Side-chain changes in a minibinder against a UspA domain-containing protein

A phenylalanine on a strand of the target, a UspA domain-containing protein, presents its aromatic ring at the binding site. The site also takes in loops of mixed polar and nonpolar character and a helix bearing two arginines and a histidine.

Target sequence: MSDAVSQPTVRRPHRPVIVGIVPGQPARVLREASHYARLHGASLLVAHVDVTRFVSYEDPDGYVHTAPINLDAIPGEALEAQLRDEASRSLSGVDVAWQLEMLAGDPALAMKDLAERTDARLIVVGTRKRGIGDSIREFFTGSVAARLAHRQPRPILVVPTGEPVKDDEDPWRERRSWPEEL

The starting design, a helical minibinder of 93 residues: SKILNQFRLVLAQLKRQIKNVENEKVRKKIFKMLDDARKSEGKEMEKLIEEVIKEAKKAIKEIDPEKDFDDIGLLKFIILLLKLLLKEVKKNN

In silico complex, binder last:
Amino acid sequence: MSDAVSQPTVRRPHRPVIVGIVPGQPARVLREASHYARLHGASLLVAHVDVTRFVSYEDPDGYVHTAPINLDAIPGEALEAQLRDEASRSLSGVDVAWQLEMLAGDPALAMKDLAERTDARLIVVGTRKRGIGDSIREFFTGSVAARLAHRQPRPILVVPTGEPVKDDEDPWRERRSWPEEL
Amino acid sequence: SKILNQFRLVLAQLKRQIKNVENEKVRKKIFKMLDDARKSEGKEMEKLIEEVIKEAKKAIKEIDPEKDFDDIGLLKFIILLLKLLLKEVKKNN
């Protein structure tokens, strides 16, 4: 017998739709994810991966503890409060159970680990606009969707968040840069 | 000291993360360089961290993105953490 009844009893929904978010992300990412959660009769697990923190240990209940690398880093509580407020506003009026999960580390690996721990039905991610992401917390390490497809088998839904490129543009060559603070 | 132990914990975490790099030559070289940095302190640690960053950037430029695109993502993440760590090491030196 699987021990699913005995293990995911605290703060982890069973077989959720997972959606990755960043600060300031358009509401449509969350609203699309909520539509698919409702289609599956599932709850929505809203996740943010903080690339400025590292995992210090994981306790026996699977609760992950993080620490900042930079002692002057923005407090995690302030970031969490901001993201909770943004998610609440984006999901206003939507009949879906949801909760926020704060993760740390590499975005693709952290999202993969969360999906495995919860046996997620679907992983939803947004795209990024070209030439944005100057904040460390908006830093992208490449397409999270492509990296997730490389490392795990669950379906991935990509929600476009920017204006589509025109057919005669070269989307490969424009403005590949690191945040200057790095 | 407590701050030095924190630096060493970050470097140990990076050693674990580099194991996810699929390119064997890059993985082995950067793992060794991270281990050397972890065993050091002070100005030597600062210099060794700078060298890891340079090596990781070189690897990104040499990796075939069609074959190893995930390695590029991982190396960029590792560089991000190393730059944050380097700032703290410099402040402590």

All structures and binding effects here are computed, so however plausible they seem, none is a measurement. Each candidate is compared with the parent, the best design up to that point.

The first candidate carries V10Y and E88M. In the binder's first helix, Val10 rests against the target's Phe54 and Ile69, while Glu88, in its fourth helix, meets the target's Asn70. Predicted binding is far weaker, and both mutations are dropped. The binder cannot be placed reliably, so there are no new contacts to read. Tyrosine may be too large for the valine's space, or methionine may suit a polar neighbor poorly.

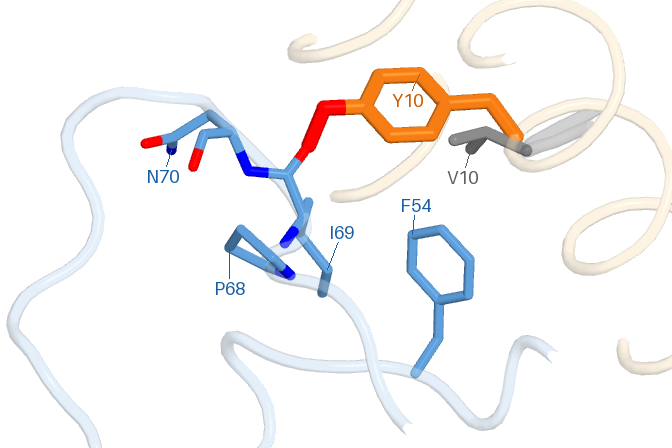
V10Y beside target Phe54 and Ile69, with the old side chain gray, the new one orange and target residues blue. Dashes in these pictures mark polar contacts in a single prediction; a bond that most other predictions lack is treated as absent in the text.

Next come D70Q and G73P, both in the fourth helix. The binder's Asp70 forms salt bridges with the target's Arg147 and Arg151, and its Gly73 only grazes the target's Asp106, Thr141 and Arg147. The pair is predicted to destabilize the complex severely, so the parent stays. No trustworthy bound arrangement emerges. Glutamine removes a complementary charge, and proline, lacking a backbone amide hydrogen, can disrupt a helix; either could be responsible.

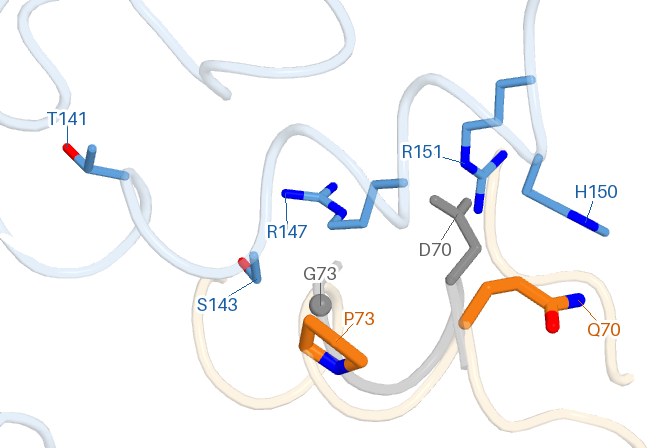
D70Q and G73P with target Thr141, Arg147, His150 and Arg151.

Q6H replaces a first-helix glutamine that has no lasting contact with the target. Predicted affinity is higher, and the mutation is carried forward. The new histidine lies against the target's Phe54 and Leu71 and hydrogen-bonds to the backbone of its Ile69. Elsewhere, the binder's Leu80 gains contact with the target's Phe140. Histidine probably fits because it combines a flat packing surface with nitrogens able to pair with exposed backbone.

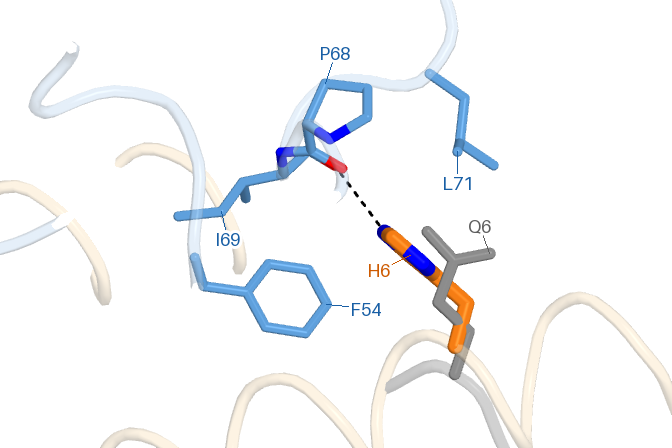
Q6H among target Phe54, Pro68, Ile69 and Leu71.

L74I alters a fourth-helix leucine that leans on the target's Leu109 and Arg147. The change is predicted to be neutral and is not kept. Isoleucine, which branches closer to the backbone, only brushes the target's Asp106, Arg147 and Arg151, suggesting that close packing here contributes little.

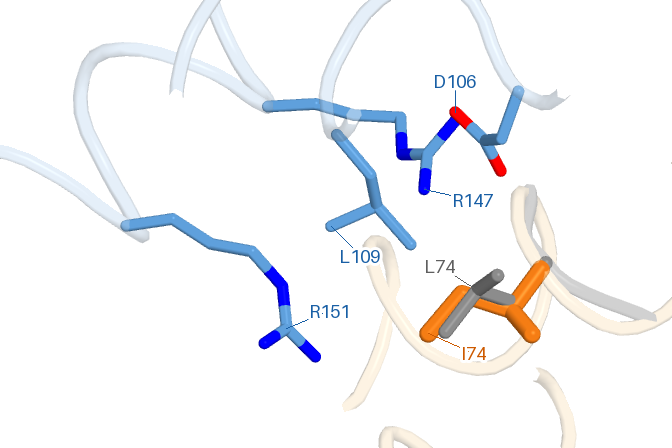
L74I near target Asp106, Leu109, Arg147 and Arg151.

Q13H and F77Y arrive together. The binder's Gln13, in the first helix, touches the target's Phe54 and Val55; its Phe77, in the fourth, covers the target's Val51, Gly105, Asp106 and Phe140. This is a far better predicted binder, and it becomes the parent. His13 retains the Phe54 contact, and Tyr77 retains all but Val51. With no new partners, the contacts do not explain the gain. Ring packing by histidine or a tyrosine hydroxyl near a polar loop might help, but neither mutation can be credited alone.

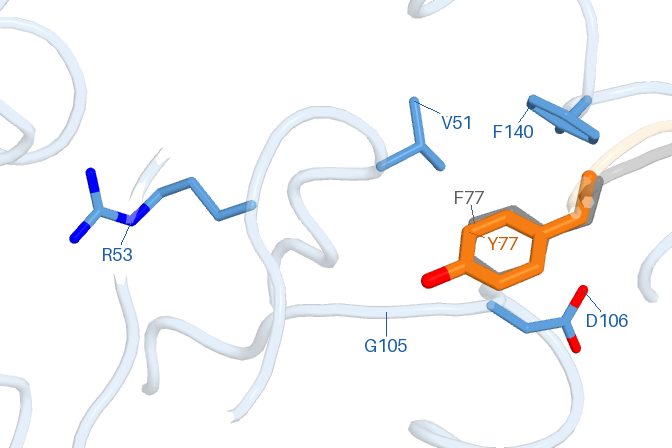
F77Y with target Val51, Gly105, Asp106 and Phe140.

Another candidate combines Q17V and L81V. The binder's Gln17, in the first helix, skims the target's Asp106 and Leu109, and its Leu81, in the fourth, sits against the target's Ile69. Predicted binding is stronger, and both mutations join the parent. Val17 just reaches Leu109, while Val81 still meets Ile69. The binder's Tyr77 now touches target Val51, and its Leu84 gains packing and a backbone hydrogen bond with target Asn70, although other contacts disappear, including that of binder Val10 with Ile69. A smaller residue at 81 may let the target loop settle differently, but the two effects are not separated.

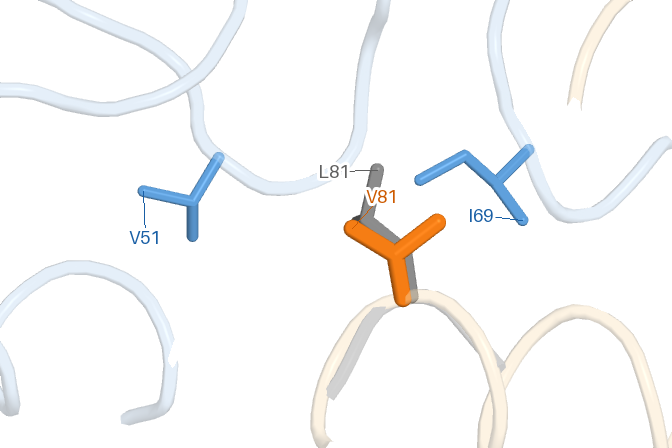
L81V beside target Val51 and Ile69.

E22D shortens a binder loop glutamate that hydrogen-bonds to the target's His150, while L80K replaces a fourth-helix leucine lying against the target's Val51 and Ile136. Predicted affinity is essentially unchanged, and the parent is retained. The aspartate hardly reaches His150, and the lysine finds no consistent partner, so neither original interaction appears essential.

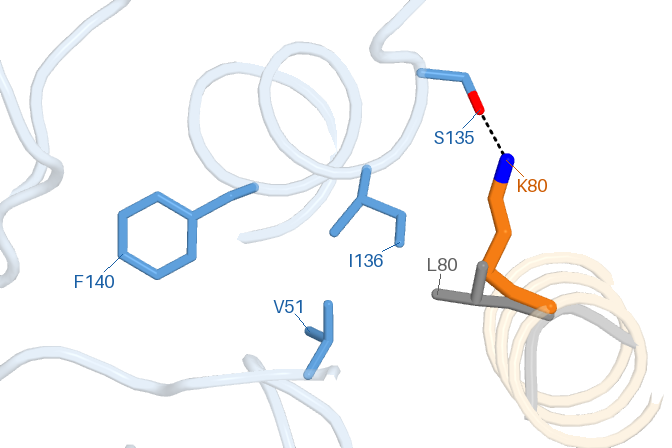
L80K with target Val51, Ser135, Ile136 and Phe140.

With L9F and K76R, the residues replaced are a first-helix leucine touching the target's Phe54 and a fourth-helix lysine without a regular target partner. The combination is predicted to be neutral and is set aside. The binder's Phe9 stays on Phe54, its Arg76 and Ile79 reach the target's Trp178, and its Leu80 meets the target's Phe139. These additions may be too peripheral to matter.

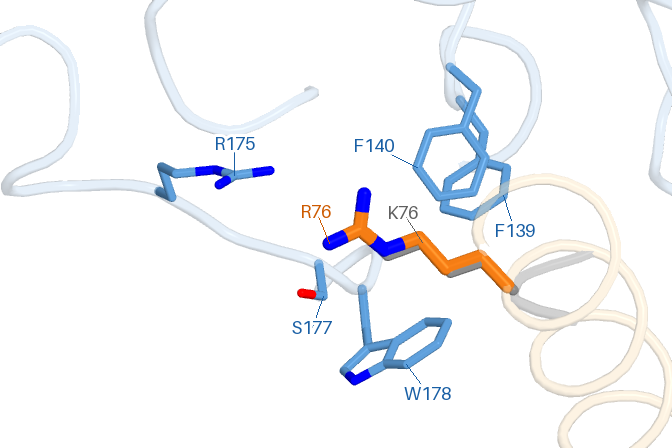
K76R near target Phe139, Phe140 and Trp178.

R16N changes a first-helix arginine that hydrogen-bonds to the backbone of the target's Val55. Predicted binding is about as strong as before, leaving the parent in place. The shorter asparagine makes no persistent contact. A hydrogen bond from a flexible side chain often yields little because water competes for both partners, which may be the case here.

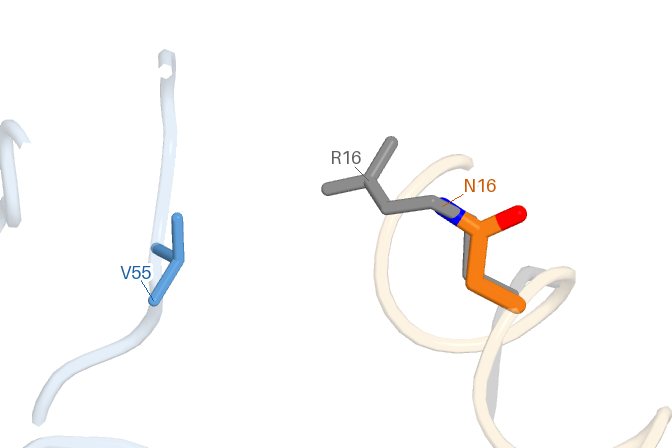
R16N beside target Val55.

Y77W and E88D both fall in the fourth helix. The binder's Tyr77 contacts the target's Val51, Gly105 and Asp106; its Glu88 hydrogen-bonds to the target's Asn70, near the similarly charged Asp72. The pair is predicted neither to stabilize nor to destabilize the complex, and is not adopted. Trp77 keeps the packing and adds hydrogen bonding to the backbone of Val51 and Gly105. Asp88 bonds instead to the backbone of target Leu71, still close to Asp72, and the binder's Ile3 and Phe7 also reach Leu71. Position 77 seems to accept a larger ring, although opposing effects could be cancelling.

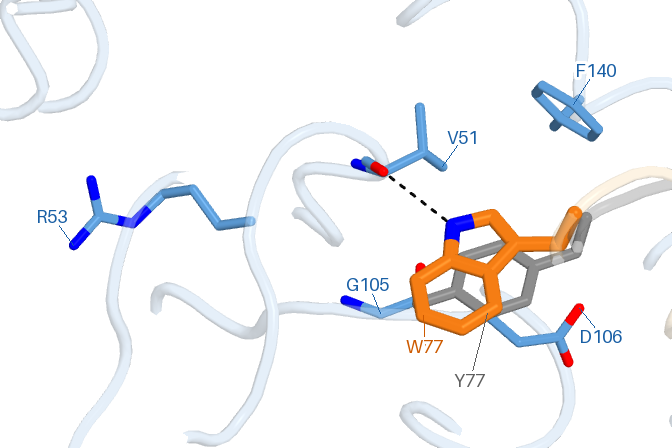
Y77W with target Val51, Arg53, Gly105 and Asp106.

D70Q now appears alone, removing the binder charge that pairs with the target's Arg147 and Arg151. Predicted affinity is about the same, and the parent keeps its aspartate. Glutamine rests against the target's His150 and hydrogen-bonds to Arg151, apparently an adequate substitute for the salt bridges. This points to proline as the likelier cause of the earlier loss with D70Q and G73P, though the parent has since changed.

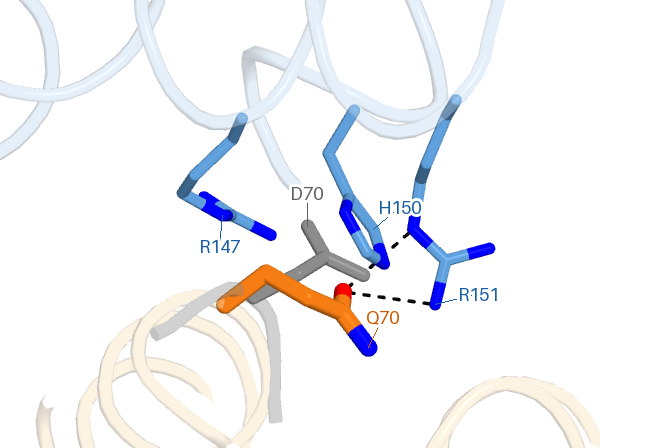
D70Q facing target Arg147, His150 and Arg151.

F7H exchanges a first-helix phenylalanine that has no sustained contact with the target. The mutation is predicted to be neutral and goes no further. Histidine is similarly disengaged, as fits a position outside the interface. Farther off, the target's Asn70 loses its packing with binder Leu84 and its hydrogen bond with binder Glu88, at no apparent cost.

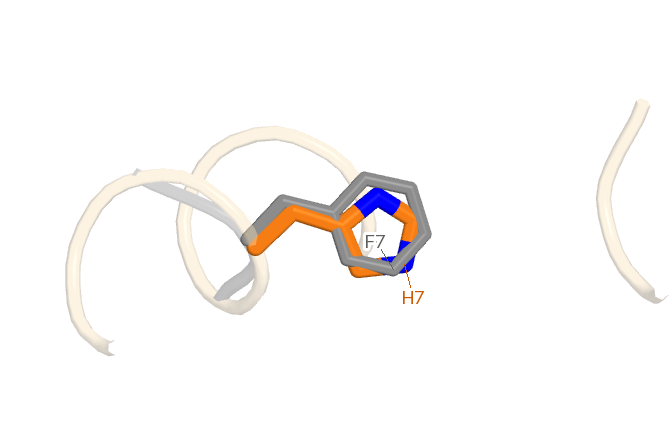
F7H, with no target residue close enough to be drawn.

Taken by itself, L80K puts a charged side chain where the binder's leucine meets the target's nonpolar Val51 and Ile136. Predicted binding is neither stronger nor weaker, so the parent stands. Lysine touches Val51, plausibly through its hydrocarbon stem. The binder's Glu66 gains a salt bridge with target Arg137, and its Phe69 reaches target Thr141, which might offset the lost Ile136 contact.

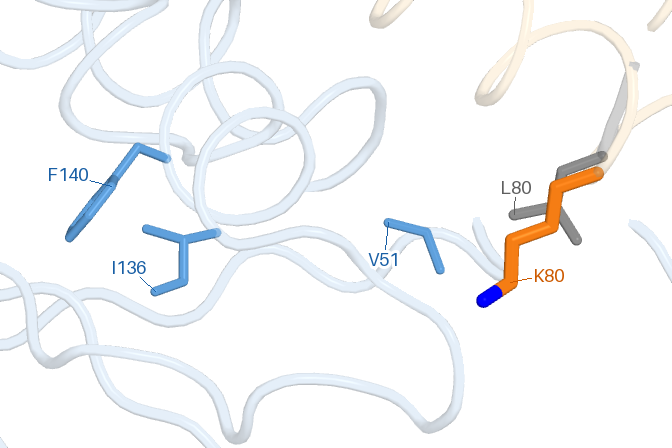
L80K near target Val51, Ile136 and Phe140.

L9F is then paired with N20Y, also in the first helix. The binder's Leu9 touches target Phe54, while its Asn20 lies against target Leu109 and makes a backbone hydrogen bond to target Arg151. The result is a comparable predicted binder, and neither mutation is kept. Those contacts all survive, and Tyr20 adds packing against Arg151, while binder Leu80 loses target Ile136. A bond made through the backbone needs no particular side chain, which may explain the tolerance.

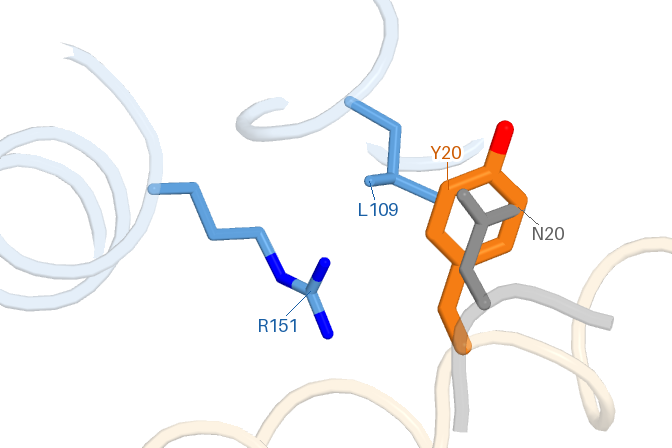
N20Y beside target Leu109 and Arg151.

Y77Q removes the binder ring lying on the target's Val51, Gly105 and Asp106, and V81L restores leucine in place of the valine touching the target's Ile69. Together they are predicted to be strongly deleterious, and both are discarded. Gln77 hydrogen-bonds to the Val51 backbone but packs only against Asp106. Leu81 contacts the target's Thr52 and Ile69, while the binder's Leu84 and Glu88 lose their hydrogen bonds to target Asn70. Loss of aromatic surface is a plausible cause, since phenylalanine, tyrosine and tryptophan all pack more broadly here. The bulkier leucine may also shift the target loop.

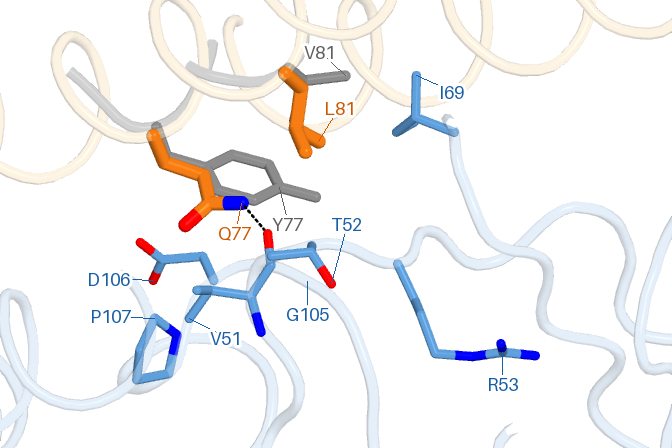
Y77Q and V81L with target Val51, Thr52, Ile69, Gly105 and Asp106.

D70E lengthens the binder aspartate that touches the target's His150 and forms salt bridges with its Arg147 and Arg151. Predicted affinity holds level, and the parent is unchanged. Glutamate makes the same interactions, probably because the flexible arginines can accommodate its extra length.

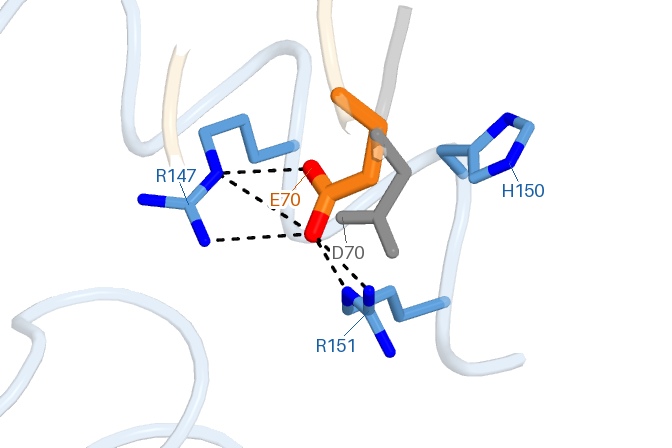
D70E facing target Arg147, His150 and Arg151.

The best design overall carries Q6H, Q13H, Q17V, F77Y and L81V. Its predicted binding is far stronger than that of the starting design, and its interface is modelled with confidence.

Final sequence: SKILNHFRLVLAHLKRVIKNVENEKVRKKIFKMLDDARKSEGKEMEKLIEEVIKEAKKAIKEIDPEKDFDDIGLLKYIILVLKLLLKEVKKNN

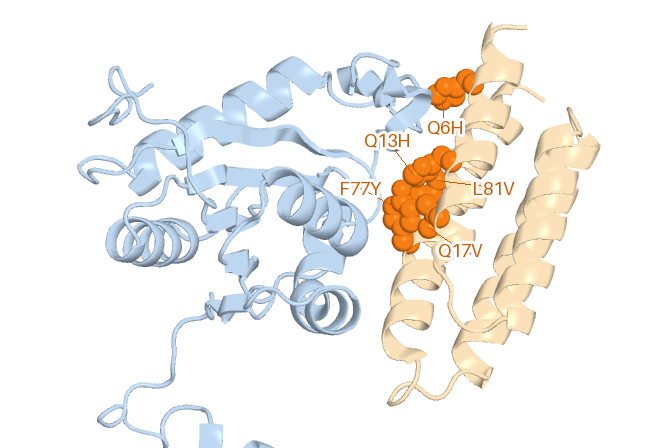
The final complex, with the target pale blue, the binder pale orange and side chains that differ from the start as orange spheres.

The predictions favor a binder whose first helix gathers His6, Leu9, Val10 and His13 around the target's Phe54. Histidine at 6, offering both packing and a hydrogen bond, is the only gain traced to a single mutation. In the fourth helix they favor an aromatic residue at 77, tyrosine or perhaps equally tryptophan, against the target's Val51, Gly105 and Asp106. They also favor a compact valine at 81 against target Ile69, with binder Leu84 beside target Asn70. The support for binder positions 13, 17, 77 and 81 comes from paired mutations.

Facing the target's arginines, binder position 70 accepts aspartate, glutamate or glutamine. Positions 7, 9, 16, 20, 22, 74, 76 and 80 tolerate the substitutions tried, with no predicted gain. The combinations to avoid are a bulky ring at 10 with methionine at 88, glutamine at 77 with leucine at 81, and glutamine at 70 with proline at 73, where the proline within the helix is the likelier liability.